User: The target is a DUF3617 family protein from the Rhizobium/Agrobacterium group.

Target sequence: MYLKFLAYCVPATLCVVTGANATELPKRQSGLWAFESPDNPFINGSLCVDDTNTHFIDTDVWKGFEQECKTTDSVTDRAAGELRATCHSPATGETKLTLTYDGDFQTRYRYAFVALFTGINGKEDSSSSIVEATFQGECPDDMKPGSRKLRLRPEQ

Starting binder: SKEEEMKKVKEEMMKKFKKFVNKVAGIDSDDDETIVTEEYWAKINPVITQVFNREYQRKLRKILQ

The predicted pose of the binder on its target:
Amino acid sequence: MYLKFLAYCVPATLCVVTGANATELPKRQSGLWAFESPDNPFINGSLCVDDTNTHFIDTDVWKGFEQECKTTDSVTDRAAGELRATCHSPATGETKLTLTYDGDFQTRYRYAFVALFTGINGKEDSSSSIVEATFQGECPDDMKPGSRKLRLRPEQ
Amino acid sequence: SKEEEMKKVKEEMMKKFKKFVNKVAGIDSDDDETIVTEEYWAKINPVITQVFNREYQRKLRKILQ
């Protein structure tokens, strides 16, 4: 097969390769990351990261139980960005998500996650979370890459 | 007091979330921490935490009114 890349031509016979490269999510240092949120205790915990889940948010994670999420817009670079998605579920109806983030992704990063629920009855409601992530070092022996340890006790 | 009421709401909501996580992960555990594999995390994803947080924040607002 002779063609492996996308090309776009600009006036006359000149072609400018305007990359169809998708905006890439930042890559995280491999190891254990701890999450803390002052306003969403349900996300607190940790994640074991390696090459298989190095991207800050794996878009496949948005495809959850009875939900389908589709990224609708993104503006990213290596240190900061915004990701938007729309999810549908028979149980919750349509949810519009906005994720903004920044950090070095080597020692720490943070993100803000806003969910707009339109529900089955059309009533809008929203939830937001600010999450700080800090690198902890090597993953513990009982955590495989991709696994999360969720903190399921009330604190404060 | 309002602080005690808010603490009880957090405990209630964390118990509900714990039951949901255990059900999704197929775990029968009372542990304060639960390890969830990548396969099962896809079912819990950030959207689900926002659903629980929405209800939690609603209950807190009722206390603070």

All structures and binding outcomes here come from computed predictions of the interface, not from measurements.

In the binder's second helix, E38 rests against target G146. What does E38P do?

Model: Predicted binding is essentially unchanged. Proline keeps the G146 contact, so the glutamate's charge seems dispensable. The starting design remains the running best.

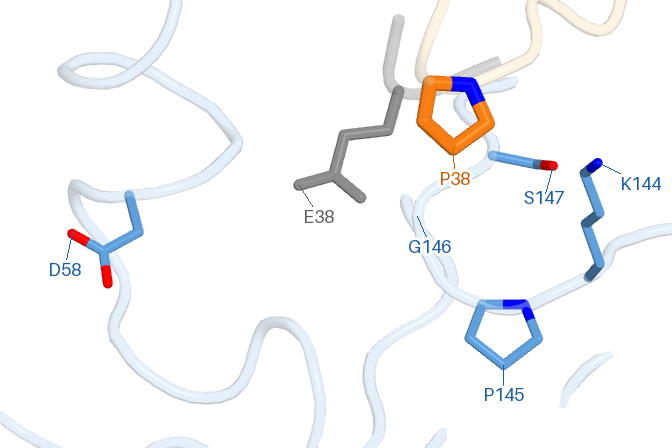
E38P near target G146 and S147, with the old side chain gray, the new one orange and target residues blue. Throughout, dashed lines are the polar contacts of just the one model drawn; a bond that most other predictions lack is treated as absent in the text.

User: What about E38D+Y56W+R58Q? Besides the G146 contact, Y56 lies against target P41 and F42, and R58 forms a salt bridge with target D125.

Model: This variant is predicted to bind far worse, and the binder cannot be placed reliably. Tryptophan may be too bulky and glutamine gives up the charge pair, but no single mutation can be blamed.

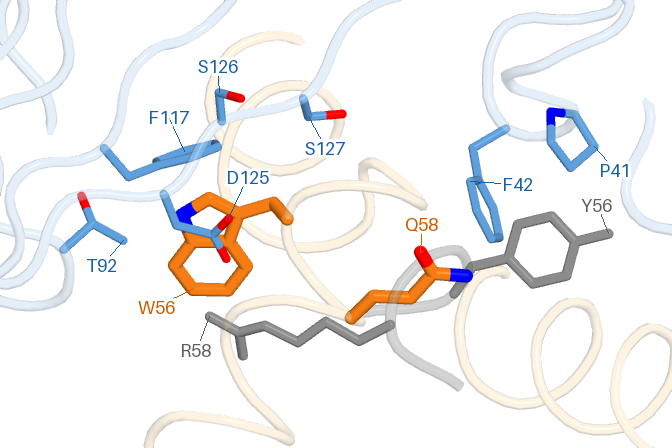
Y56W+R58Q laid onto the running best's pose, near target P41, F42 and D125.

User: And E38S+K43Y+Y56F? Binder K43 only grazes target F65.

Model: Affinity is expected to stay about level. S38 keeps G146, Y43 leans on F65, and F56 still covers P41 and F42, suggesting that the ring at 56 can do without its hydroxyl.

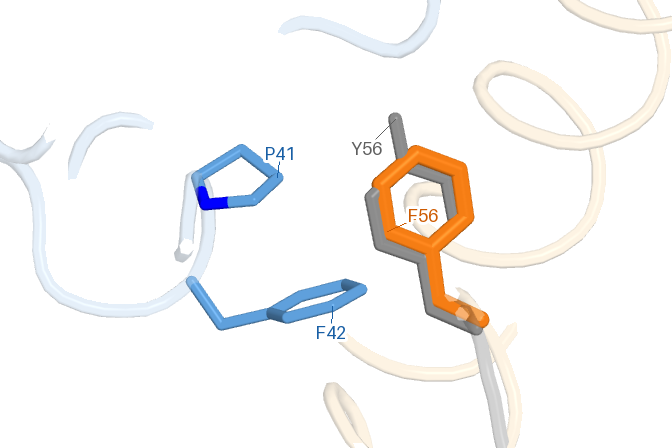
Y56F beside target P41 and F42.

User: Binder W41 sits against target R148 and L150. How does W41Y fare?

Model: It is predicted to bind about as well. The smaller ring keeps R148 and lets go of L150, apparently at little cost.

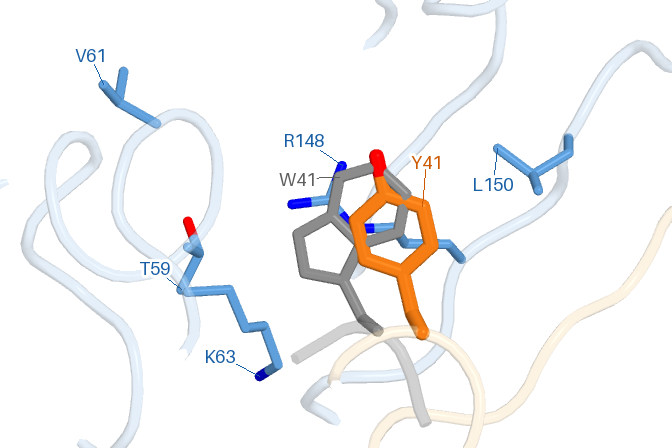
W41Y with target R148 and L150.

User: Binder A42 just brushes target K63 and G64. Does A42T matter?

Model: The predictions show no real change. Threonine meets K63 and makes a backbone hydrogen bond with target F65, but these additions bring no evident benefit.

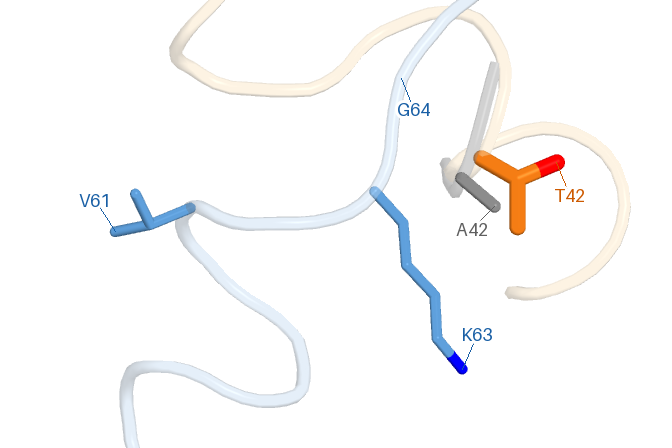
A42T near target V61, K63 and G64.

User: What happens with K10E+M14L+E38P? In the first helix, K10 touches target P41, P154 and E155, while M14 nestles among target P41, F42, L152 and P154.

Model: The combination is predicted to bind more tightly and becomes the running best. E10 keeps both prolines but leaves E155, L14 adds target R153 to methionine's contacts, and P38 stays on G146. Branched leucine may fit this hydrophobic patch more snugly, though its effect is not isolated.

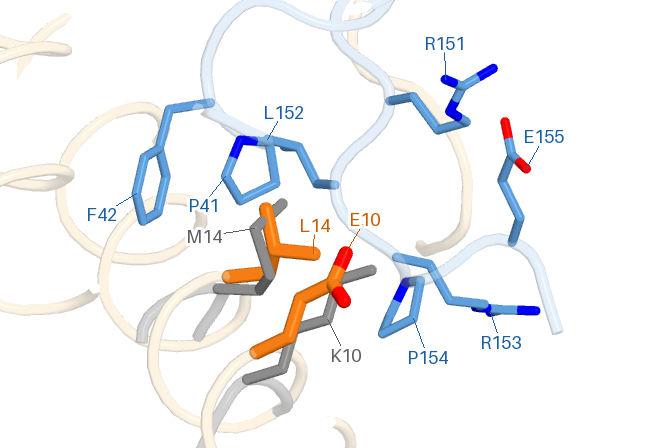
K10E+M14L among target P41, F42, L152, R153 and P154.

User: Q50, in the second helix, touches target F113 and A115 and hydrogen-bonds to target S127 and S129. What does Q50M do?

Model: Expected affinity hardly moves. Methionine lies across the same residues plus S128, so nonpolar packing may make up for the lost hydrogen bonds.

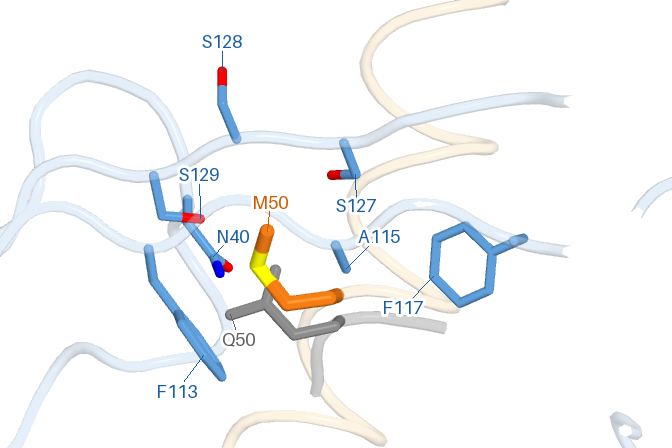
Q50M over target F113, A115, S127 and S129.

User: What about F17A+E33D+F52R? F17, in the first helix, contacts target F42, L150 and L152. E33, on the binder's strand, touches target K149, and F52 meets target F42 from the second helix.

Model: These mutations are predicted to diminish binding sharply. The pose shifts, with A17 keeping only F42, D33 finding no lasting partner, and R52 moving to target S127. Removing both rings from around F42 plausibly breaks up the hydrophobic core of the interface.

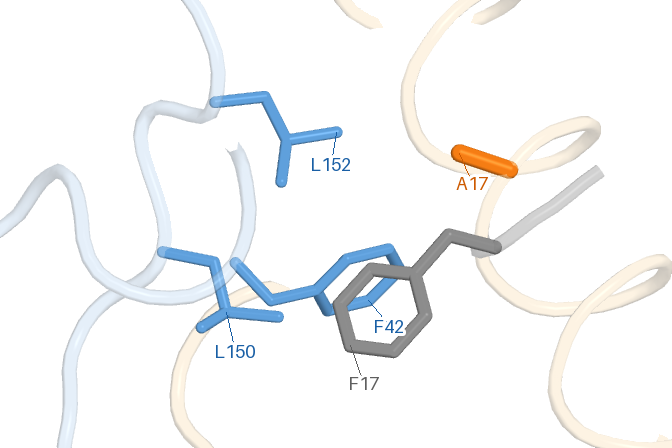
F17A facing target F42, L150 and L152.

User: Binder E39 forms a salt bridge with target K144. And E39D?

Model: Binding is predicted to be much the same. The shorter aspartate has no consistent target contact, which suggests the bridge contributes little.

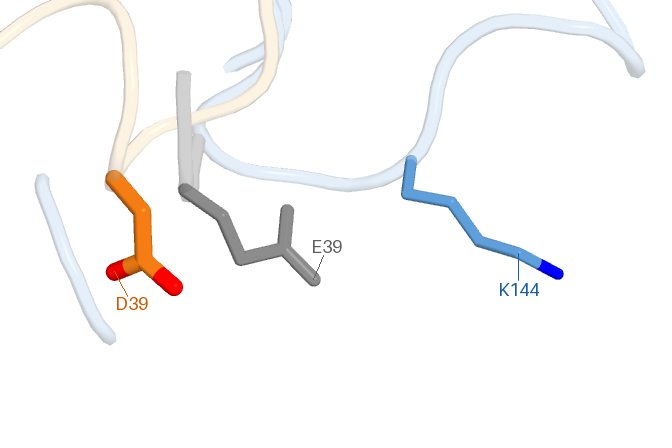
E39D near target K144.

User: Binder Q57 hydrogen-bonds to the backbone of target D39 and S128. What comes of Q57E?

Model: No appreciable change in affinity is expected. Glutamate cannot donate hydrogen bonds as the amide does and only skims those residues, so the bonds look optional.

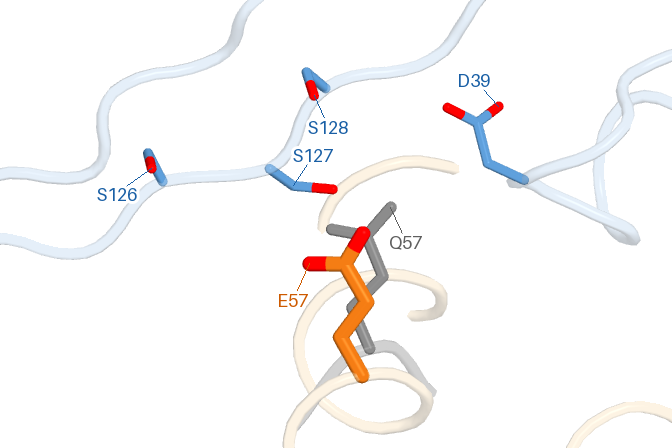
Q57E near target D39, S127 and S128.

User: Binder P38 rests on target G146. What if P38E restores the glutamate?

Model: Predicted binding holds steady, and G146 stays in contact. That points to K10E, M14L or both as the source of the earlier gain. The running best keeps P38.

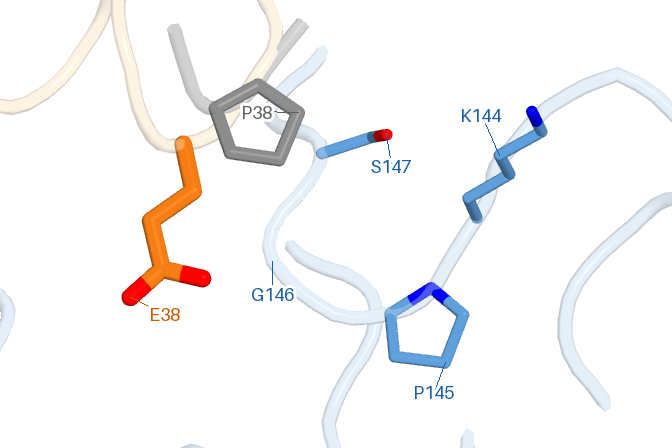
P38E beside target P145 and G146.

User: How does T49S+N53D+Y56E do? All three old residues touch target F42. N53 also meets target N40 and hydrogen-bonds to target S127 and the backbone of D39 and S128, while Y56 covers target P41.

Model: It is expected to reduce affinity greatly, and no dependable pose emerges. Two new negative charges near hydrophobic F42 and acidic D39, along with a lost ring, are a plausible cause, but their shares are unknown.

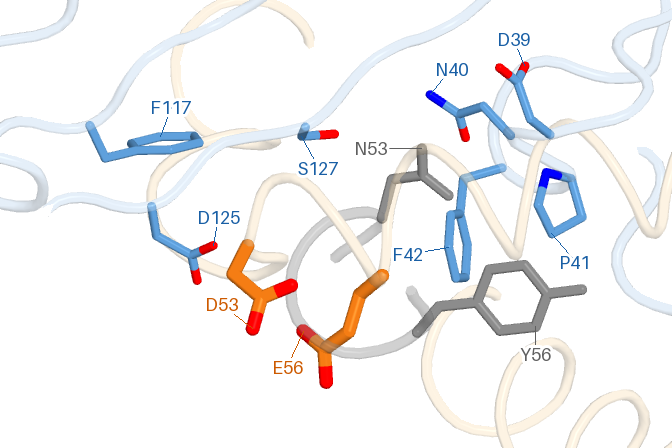
N53D+Y56E laid onto the running best's pose, near target D39, P41 and F42.

User: N45, in the second helix, lies against target F65. What does N45T do?

Model: This variant is predicted to bind better and takes over as the running best. Threonine only lightly touches target T59, V61, W62 and K63, so its own contacts don't explain the gain. Nearby, binder A42 now meets K63, P46 meets W62 and I48 meets target F42, while Q50 leaves target F113. The helix may settle more favorably against the target.

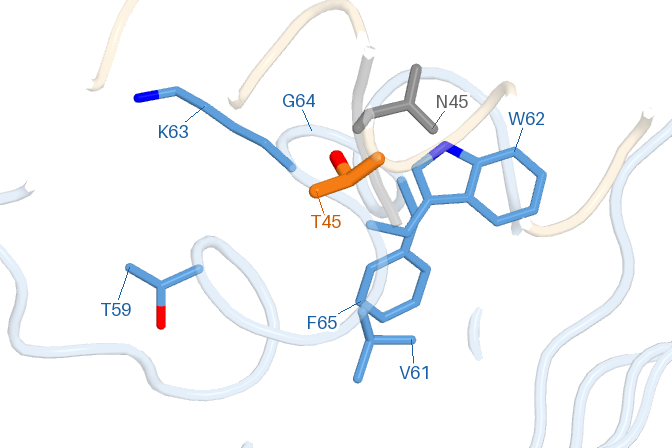
N45T near target T59, V61, W62, K63 and F65.

User: And F17N+E33L+F52L? F17 still contacts target F42, L150 and L152, and F52 contacts F42. E33 touches target K149 and now forms a salt bridge with target R153.

Model: Much weaker binding is predicted. N17 loses both leucines, L33 touches K149 and R151 without the bridge, and L52 stays on F42. Polar asparagine seems a poor match for the hydrophobic patch, though F17 and F52 again change together.

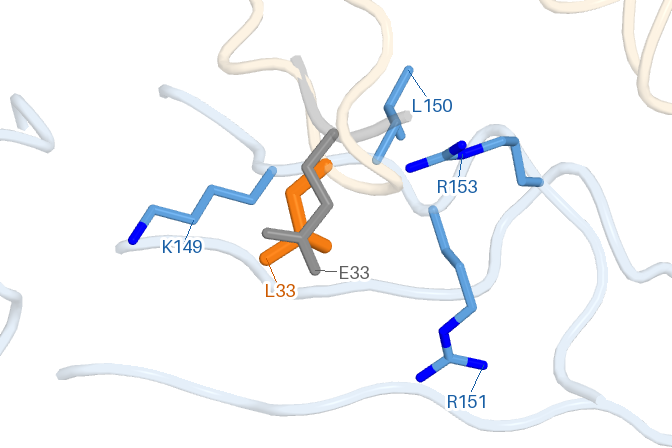
E33L near target K149, R151 and R153.

User: Binder Q50 now rests on target W62. What about Q50E?

Model: It is predicted to bind worse. Glutamate hydrogen-bonds to target N40, S127 and S129 and lies against F113 and A115, while the contacts that A42, P46 and I48 gained with N45T disappear. Since neutral methionine is tolerated in an earlier background, the cost may come from partly burying a charge.

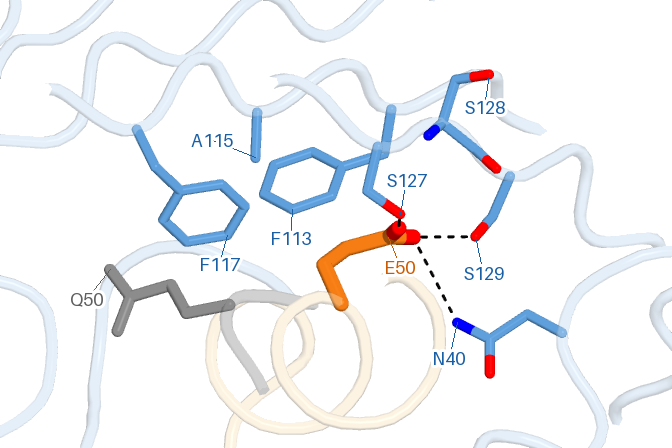
Q50E, with the old binder laid onto the new pose, near target N40, F113, S127 and S129.

User: Binder E33 touches target K149 and pairs with R153. How does E33Q alone fare?

Model: The variant is expected to bind about equally well. Glutamine keeps K149, and binder D32 takes up a salt bridge with R153, perhaps compensating. Losing this charge is therefore unlikely to explain the drop with F17N+E33L+F52L.

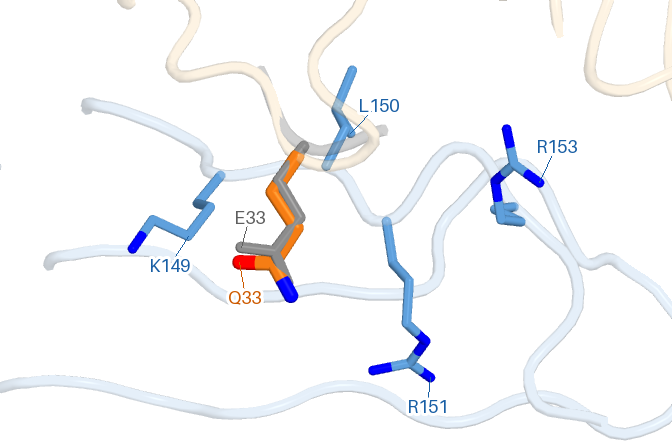
E33Q beside target K149 and R153.

User: Binder N53 sits against target N40 and F42, hydrogen-bonding to S127 and the S128 backbone. What does N53K do?

Model: It is predicted to bind far more weakly. Lysine gains a salt bridge with target D39 but loses the S127 bond, and binder P46 slips off target W62. A long, charged side chain probably fits poorly where the compact amide sits. The drop with the N53D combination is also consistent with a preference for a neutral residue.

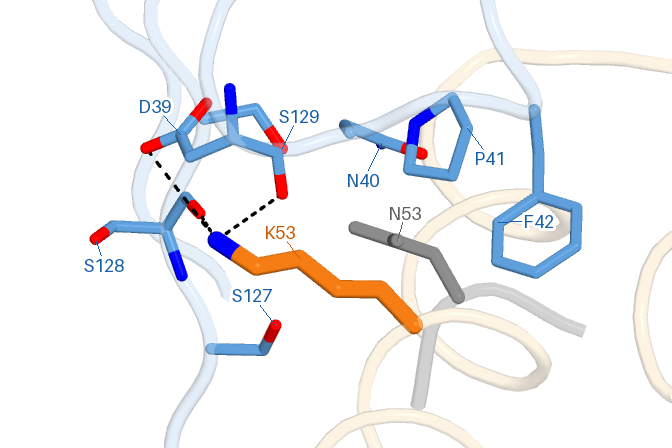
N53K among target D39, N40, F42, S127 and S128.

User: In the first helix, K18 lies against target L152. And K18R?

Model: Predicted affinity is practically the same. Arginine adds a hydrogen bond to the L152 backbone but approaches the like charge of target R153, and the two may offset each other.

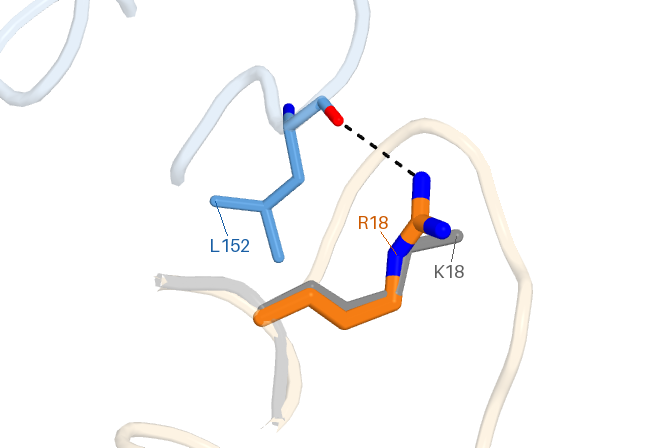
K18R beside target L152.

User: Which design is best overall, and what does this target want?

Model: The best carries K10E+M14L+E38P+N45T. It has a confidently modelled interface and is predicted to bind far better than the start.

Final binder: SKEEEMKKVEEEMLKKFKKFVNKVAGIDSDDDETIVTPEYWAKITPVITQVFNREYQRKLRKILQ

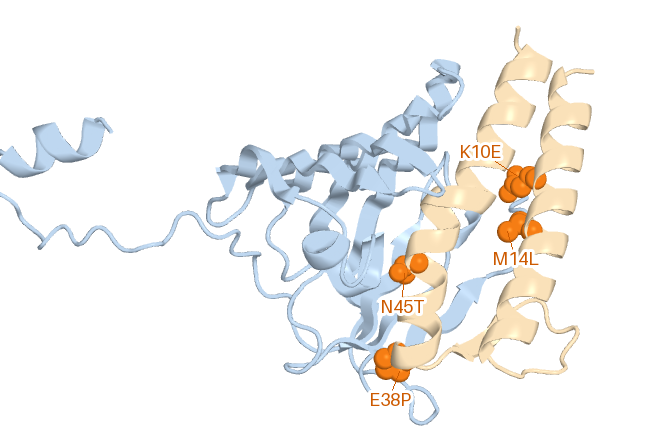
The final complex, with the target pale blue, the binder pale orange and side chains that differ from the start as orange spheres.

The predictions favor hydrophobic cover over target P41, F42, L150 and L152, supplied by binder L14, F17, F52 and a ring at 56. The evidence for these, and for E10, comes from combined mutations. Binder residues 32, 34 and 36 pair through their backbone with target L152, L150 and R148, and R54, R58 and R61 form salt bridges with target D125, though neither feature is tested alone.

Single mutations favor threonine over asparagine at binder position 45, an uncharged side chain at 50, and asparagine over lysine at 53. Positions 18, 33, 38, 39, 41, 42 and 57 tolerate the single substitutions tried. The predictions argue against stripping the rings around target F42 or placing lysine at 53 or glutamate at 50, even when the new residue offers a salt bridge or hydrogen bonds.